# A helical minibinder against a mycobacterial DUF2283 protein

The starting design is a 91-residue minibinder that lays its second and third helices against a DUF2283 domain-containing protein from Mycobacteriaceae.

Target sequence: MDETPRATYAVDSDDPQYAGTIYTLHEFDDGSVLVSLEYADGSALEAGYLYAEEIDGLSESELLAEIDQAIRAAGLPSRGDTVTPS

Starting design: NELKFAKFKKKLSKYPNLSKEMRDILLYLVNVASRILNDEEKLEEAMEYAKRRFERIVAKSESEEDKEKKIEDFEEIVEEFMDFVEELKNQ

Computed backbone of the complex, before any changes:
Amino acid sequence: MDETPRATYAVDSDDPQYAGTIYTLHEFDDGSVLVSLEYADGSALEAGYLYAEEIDGLSESELLAEIDQAIRAAGLPSRGDTVTPS
Amino acid sequence: NELKFAKFKKKLSKYPNLSKEMRDILLYLVNVASRILNDEEKLEEAMEYAKRRFERIVAKSESEEDKEKKIEDFEEIVEEFMDFVEELKNQ
């Protein structure tokens, strides 16, 4: 249960090295958010870590903008659409 | 590159006014640089983002008088980071 990510997004890239990858958001009790890039083989890369003080009071759209900036600053491909389980 | 990363981490110890959050942002930047070393535009964007993030964290702290000192230290460390990146390119 606690390991379920808050949200999951596609990776918007044609580069084969990112095939099957996703971004996951993990929210912690203190309100901080870890952004992970997860590869098809199960390994993961930290794409960003946003401190609660930085994101406290942001709307959902403002939070997603901060997440997109963290991804861009890490030199990683853009976040795509939300991934919905079928 | 592990030896060069260790050298840069030692330089951070020269700045005792660094907060934990600031130190974590700078170490994140070092890790990012190793992935995008040959893309100067992305590296400059990462440095600008790190600076903006640092300023946001410091602005929300209760320690107003320390803000200017921390910003000055951060700007100085950024210059040392630029030297570090140049050393990586020359290997």

On binder helix 2, E21 and D24 meet target Y51, Y28 and R35 hydrogen-bond to the target backbone, and V32 rests on target A74. On helix 3, binder Y49 covers Q69, A70 and A73 of a target helix, while binder R53, R56, I57 and K60 face an acidic patch formed by target E53, E54 and E66.

All structures and binding outcomes here are computational estimates, and none has been measured. Each design mutates the best binder so far, called the parent.

## The target's alanine-rich helix and acidic patch

The first design combines V32->I, at the contact with target A74, and E45->I, which removes a salt bridge to target R72. Predicted affinity is far lower. No reliable pose emerges, so the cause is uncertain, though a larger side chain may fit poorly against the alanine.

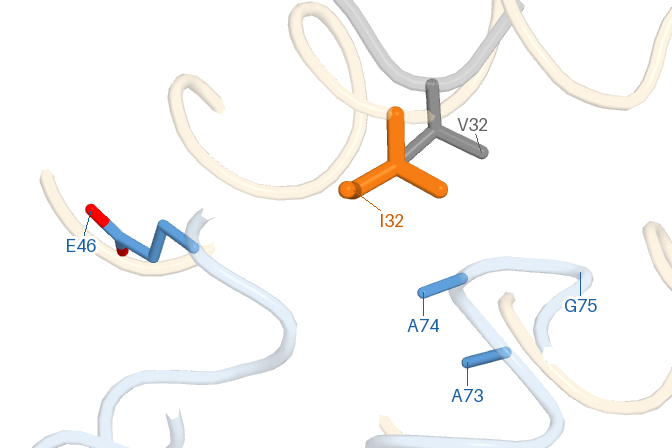
V32->I beside target A73, A74 and G75, with the old side chain in gray, the new one in orange and target residues in blue. In every panel, a dashed line is a polar contact in that particular model; the text goes by what most predictions agree on, which may be fewer bonds.

Next, V32->L changes the same contact, and R56->K replaces an arginine that bridges target E54 and E66. Computed binding goes down sharply, and the binder has no dependable placement. Leucine may crowd the site, or lysine may be unable to span two carboxylates as arginine can.

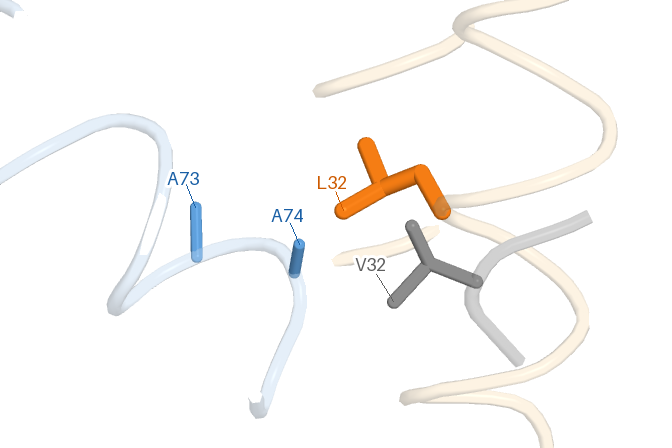
V32->L next to target A73 and A74.

R56->K returns with I57->K, which replaces an isoleucine lying against target E54. The pair is expected to hurt badly. There is no trustworthy pose to inspect, but extra positive charge near the acidic patch appears insufficient by itself.

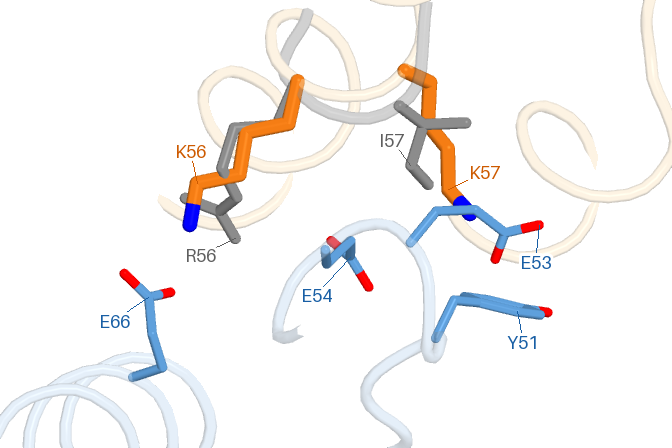
R56->K and I57->K laid onto the parent's pose, with target Y51, E53, E54 and E66.

## The middle of helix 3

Binder Y49 lies across the target helix, while R53 pairs with target E54 and hydrogen-bonds to the backbone of the target's own Y49. Mutating both, Y49->R and R53->A, is predicted to diminish binding greatly. The arrangement becomes uncertain, plausibly because an aromatic surface and a polar anchor disappear together.

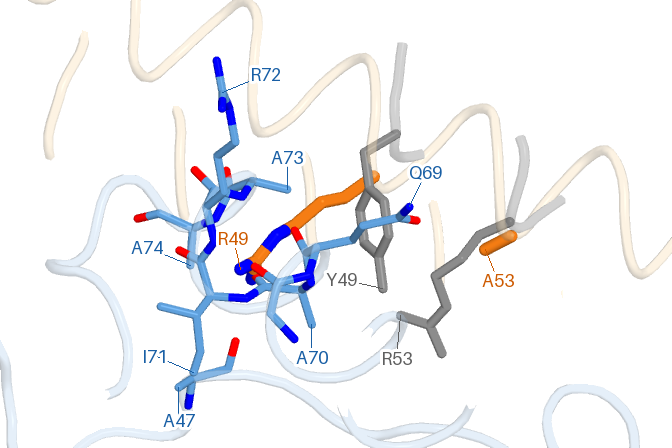
Y49->R and R53->A on the parent's pose, with target A47 and D68 through A74.

Another design puts smaller residues at both of these contacts, Y49->V and R53->S. Predicted affinity is again much lower, with no convincing complex. Valine probably covers less of the helix than tyrosine does, and serine lacks arginine's reach and charge.

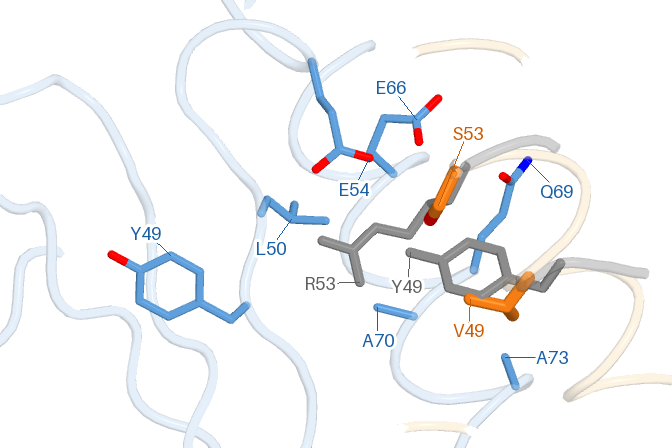
Y49->V and R53->S on the parent's pose, near target Y49, E54, Q69, A70 and A73.

E45->M and R53->I put hydrophobic residues in place of the salt-bridge partners of target R72 and E54. Computed binding falls steeply, and no clear pose remains. Binder Y49 is intact this time, which raises suspicion about the loss of R53 without isolating it.

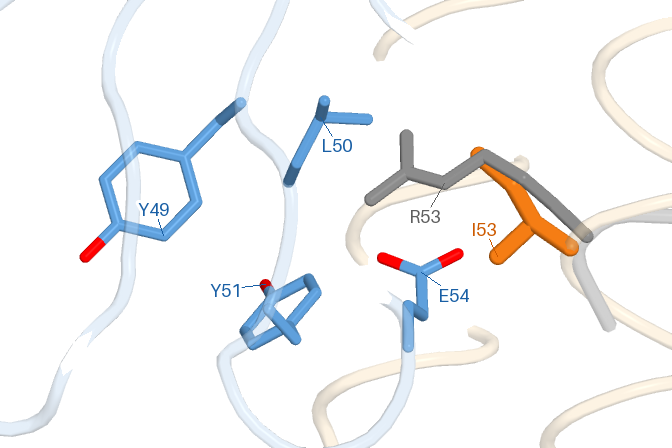
R53->I overlaid on the parent's pose, with target Y49, L50, Y51 and E54.

## Around target Y51 and E53

Binder E21 touches target Y51 but sits near the like charge of target E53. E21->L is paired with I57->T, at the contact with target E54. The combination is expected to hurt severely and yields no reliable structure. Any relief of repulsion may be outweighed by poorer packing from the small, polar threonine.

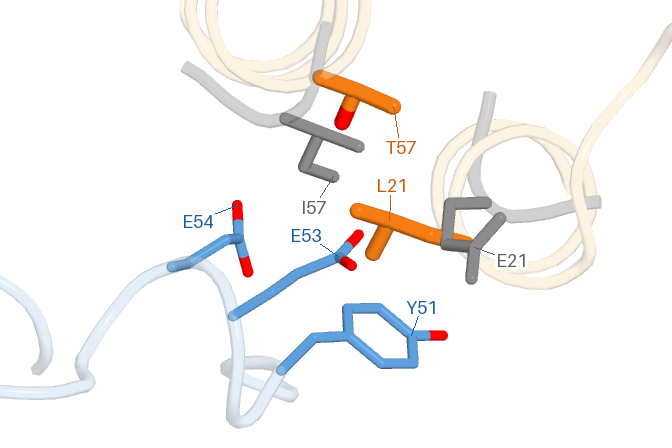
E21->L and I57->T with target Y51, E53 and E54.

At the same two contacts, E21->K reverses the charge and I57->F introduces a ring. This design is predicted to boost binding and becomes the parent. K21 still touches target Y51 and now forms a salt bridge with target E53, while F57 spreads over target Y51, E53 and E54. Elsewhere, binder R52 gains a hydrogen bond to target Q69, and K60 loses its bond to the backbone of target E53. Charge pairing and broader packing are both plausible causes, and their shares cannot be separated.

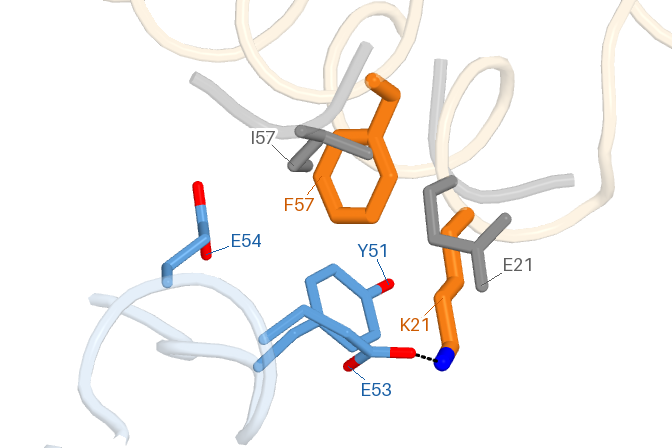
I57->F and E21->K beside target Y51, E53 and E54.

On this parent, K21->L removes the new salt bridge, and K60->H changes a residue that only grazes target E53. Predicted affinity is far lower, leaving the pose unresolved. Leucine might still lie against a tyrosine, but it cannot complement a glutamate's charge.

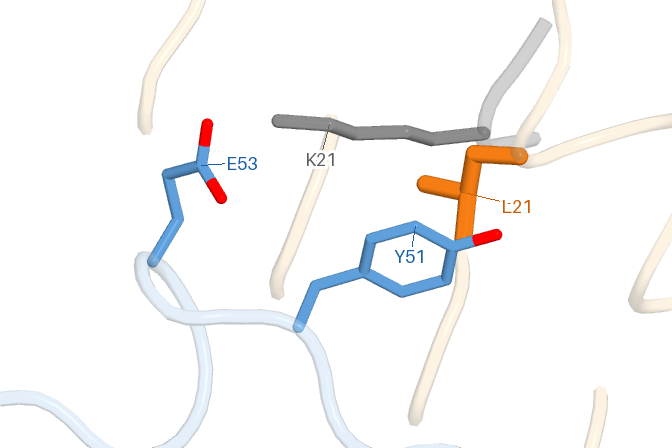
K21->L near target Y51 and E53.

R52->I, R53->Q and F57->M together alter the hydrogen bond to target Q69, the salt bridge to target E54 and the ring against target Y51. Computed binding goes down heavily. No credible complex shows why, although losing two positive charges beside an acidic surface is a likely contributor.

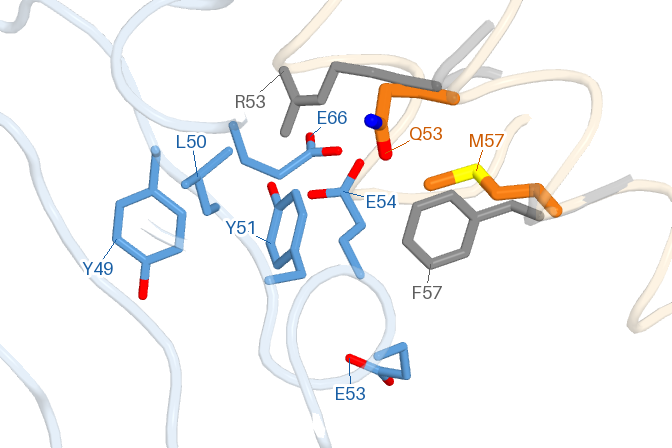
R53->Q and F57->M on the parent's pose, with target Y49, Y51, E53, E54 and E66.

K21->E restores the original glutamate opposite target E53, while R52->F replaces the hydrogen-bond donor to target Q69. These mutations are predicted to diminish binding greatly, and the binder's position is in doubt. Renewed repulsion, the lost hydrogen bond or both could be responsible.

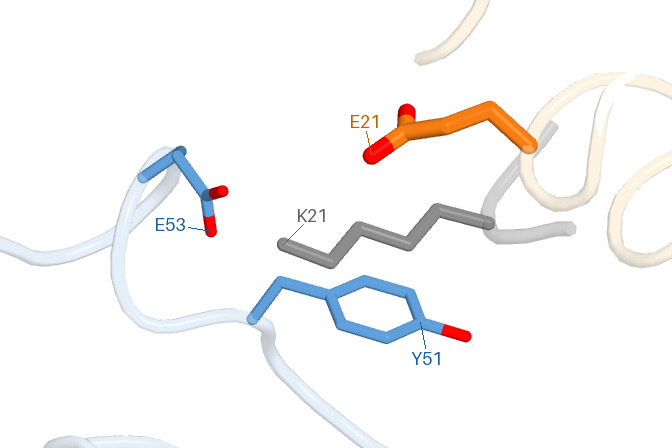
K21->E laid onto the parent's pose, beside target Y51 and E53.

I25->F enlarges a residue that just brushes target Y51, and R53->L removes the arginine that holds target E54 and the nearby backbone. Predicted affinity is much lower, with no secure placement. This fits the earlier R53 replacements, although the new ring may also crowd the interface.

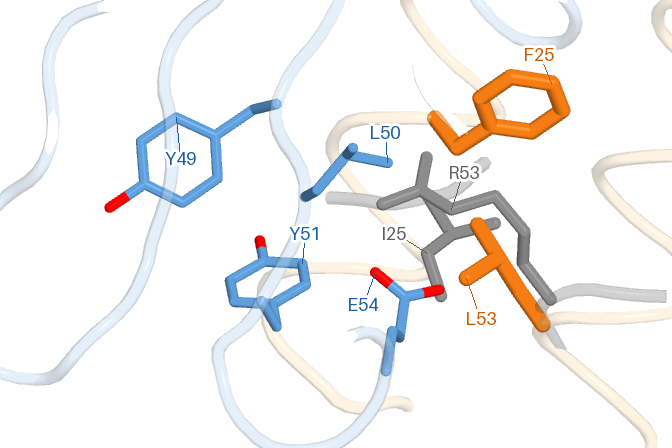
R53->L and I25->F on the parent's pose, with target Y49, L50, Y51 and E54.

V32->L and F57->W add bulk at two packing sites, against target A74 and against target Y51, E53 and E54. The design is expected to hurt binding badly. Its contacts cannot be assigned, but every design that enlarges V32 has fared similarly, suggesting little spare room there.

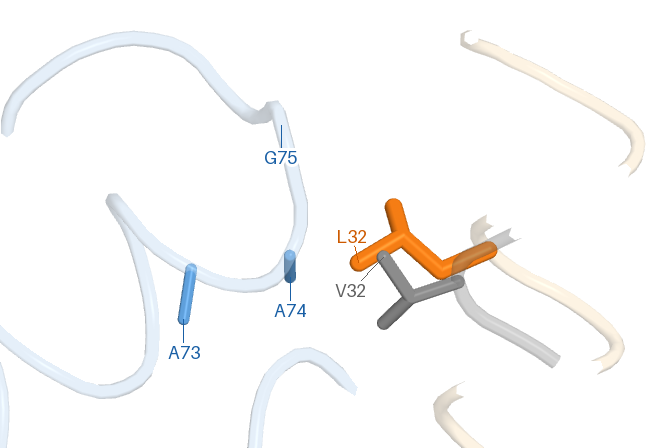
V32->L overlaid on the parent's pose, near target A73, A74 and G75.

## The rim and the outer surface

In the parent, binder E45 only skims target R72, and binder E72, on helix 4, has no lasting target contact. With E45->I and E72->K, computed binding goes up, and both mutations are carried forward. I45 lies against target R72, and binder Y49 gains a hydrogen bond to target E66. Isoleucine may suit the arginine's hydrocarbon stem, while a more positive binder may suit this acidic target. E45->I also appears in the first design, so V32->I now looks the likelier problem there, though the parents differ.

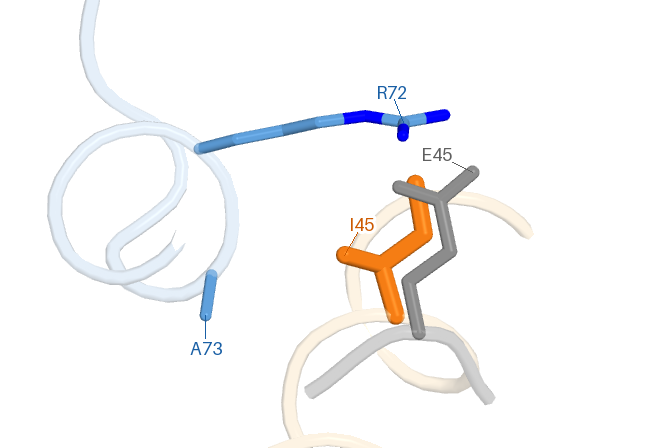
E45->I beside target R72 and A73.

R23->K, E68->K and K89->R all change binder residues without persistent target contacts. Predicted affinity is higher, making this the new parent. The new side chains form no steady contacts either, although binder K21 now also packs against target E53. Direct contacts do not readily explain the gain; the charge reversal at position 68 may improve long-range attraction.

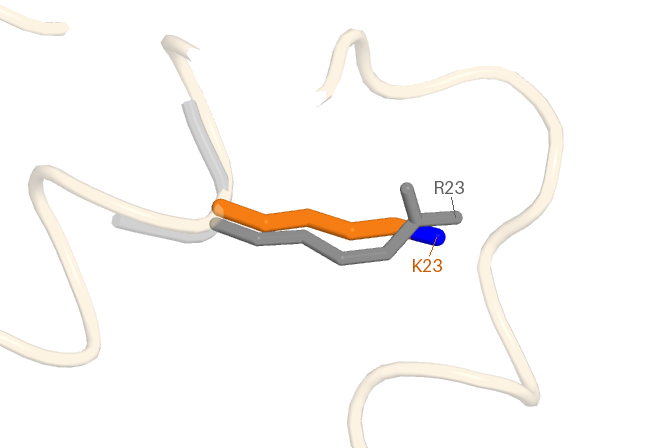
R23->K, with no target residue close enough to be drawn.

D24->N alters a residue in glancing contact with target Y51, while E40->P and D73->A change residues with no stable target partner. Computed binding goes down, and the parent is retained. N24 hydrogen-bonds to target Y51 and binder R35 reaches target L76, but I45 loses its packing with target A73 and binder Y49 loses its hold on target E66. Proline in helix 3 might shift that helix, though its effect is not isolated.

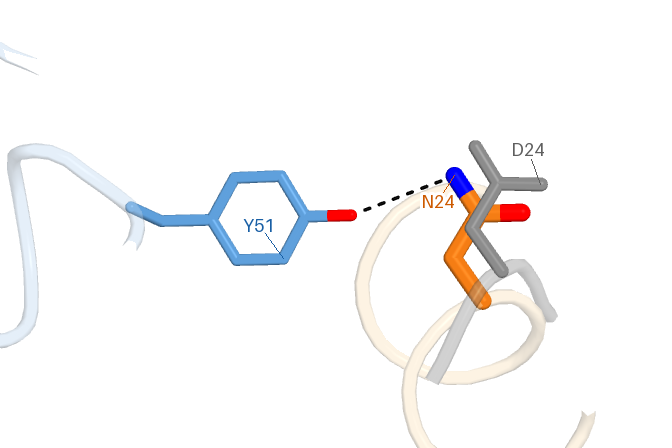
D24->N next to target Y51.

## The interface as a whole

The best design overall carries E21->K, R23->K, E45->I, I57->F, E68->K, E72->K and K89->R. Its predicted affinity is far higher than that of the starting design, and its interface is modelled with confidence.

Final design: NELKFAKFKKKLSKYPNLSKKMKDILLYLVNVASRILNDEEKLEIAMEYAKRRFERFVAKSESEEDKKKKIKDFEEIVEEFMDFVEELRNQ

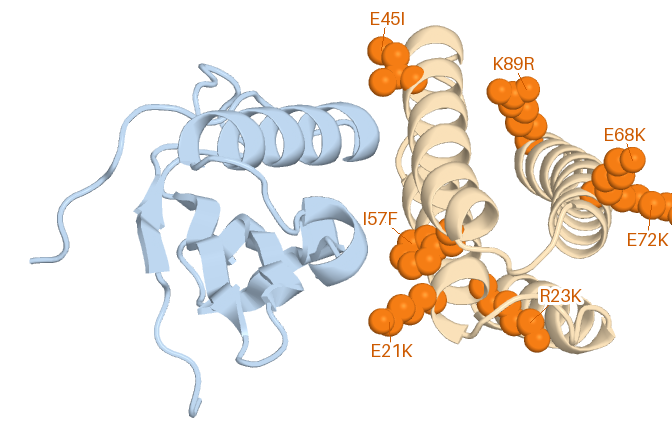
The final complex, with the target in pale blue, the binder in pale orange and side chains that differ from the start as orange spheres.

The predictions favor a binder that meets the acidic patch with well-placed positive side chains: lysine at 21 for target E53, arginine at 53 for target E54 and the nearby backbone, and arginine at 56 for target E54 and E66. They also favor phenylalanine at 57 against target Y51, and valine at 32, isoleucine at 45 and tyrosine at 49 along the target's alanine-rich helix, where binder R52 adds a hydrogen bond. Binder Y28 and R35 supply hydrogen bonds to the target backbone, although neither is tested by mutation. Away from the interface, exchanging glutamate for lysine accompanies higher predicted affinity.

The predictions disfavor designs that replace R53, enlarge V32, shorten R56 to lysine or give up Y49 or K21. Because these mutations always come with others, the evidence is firmer for the combinations than for any single position.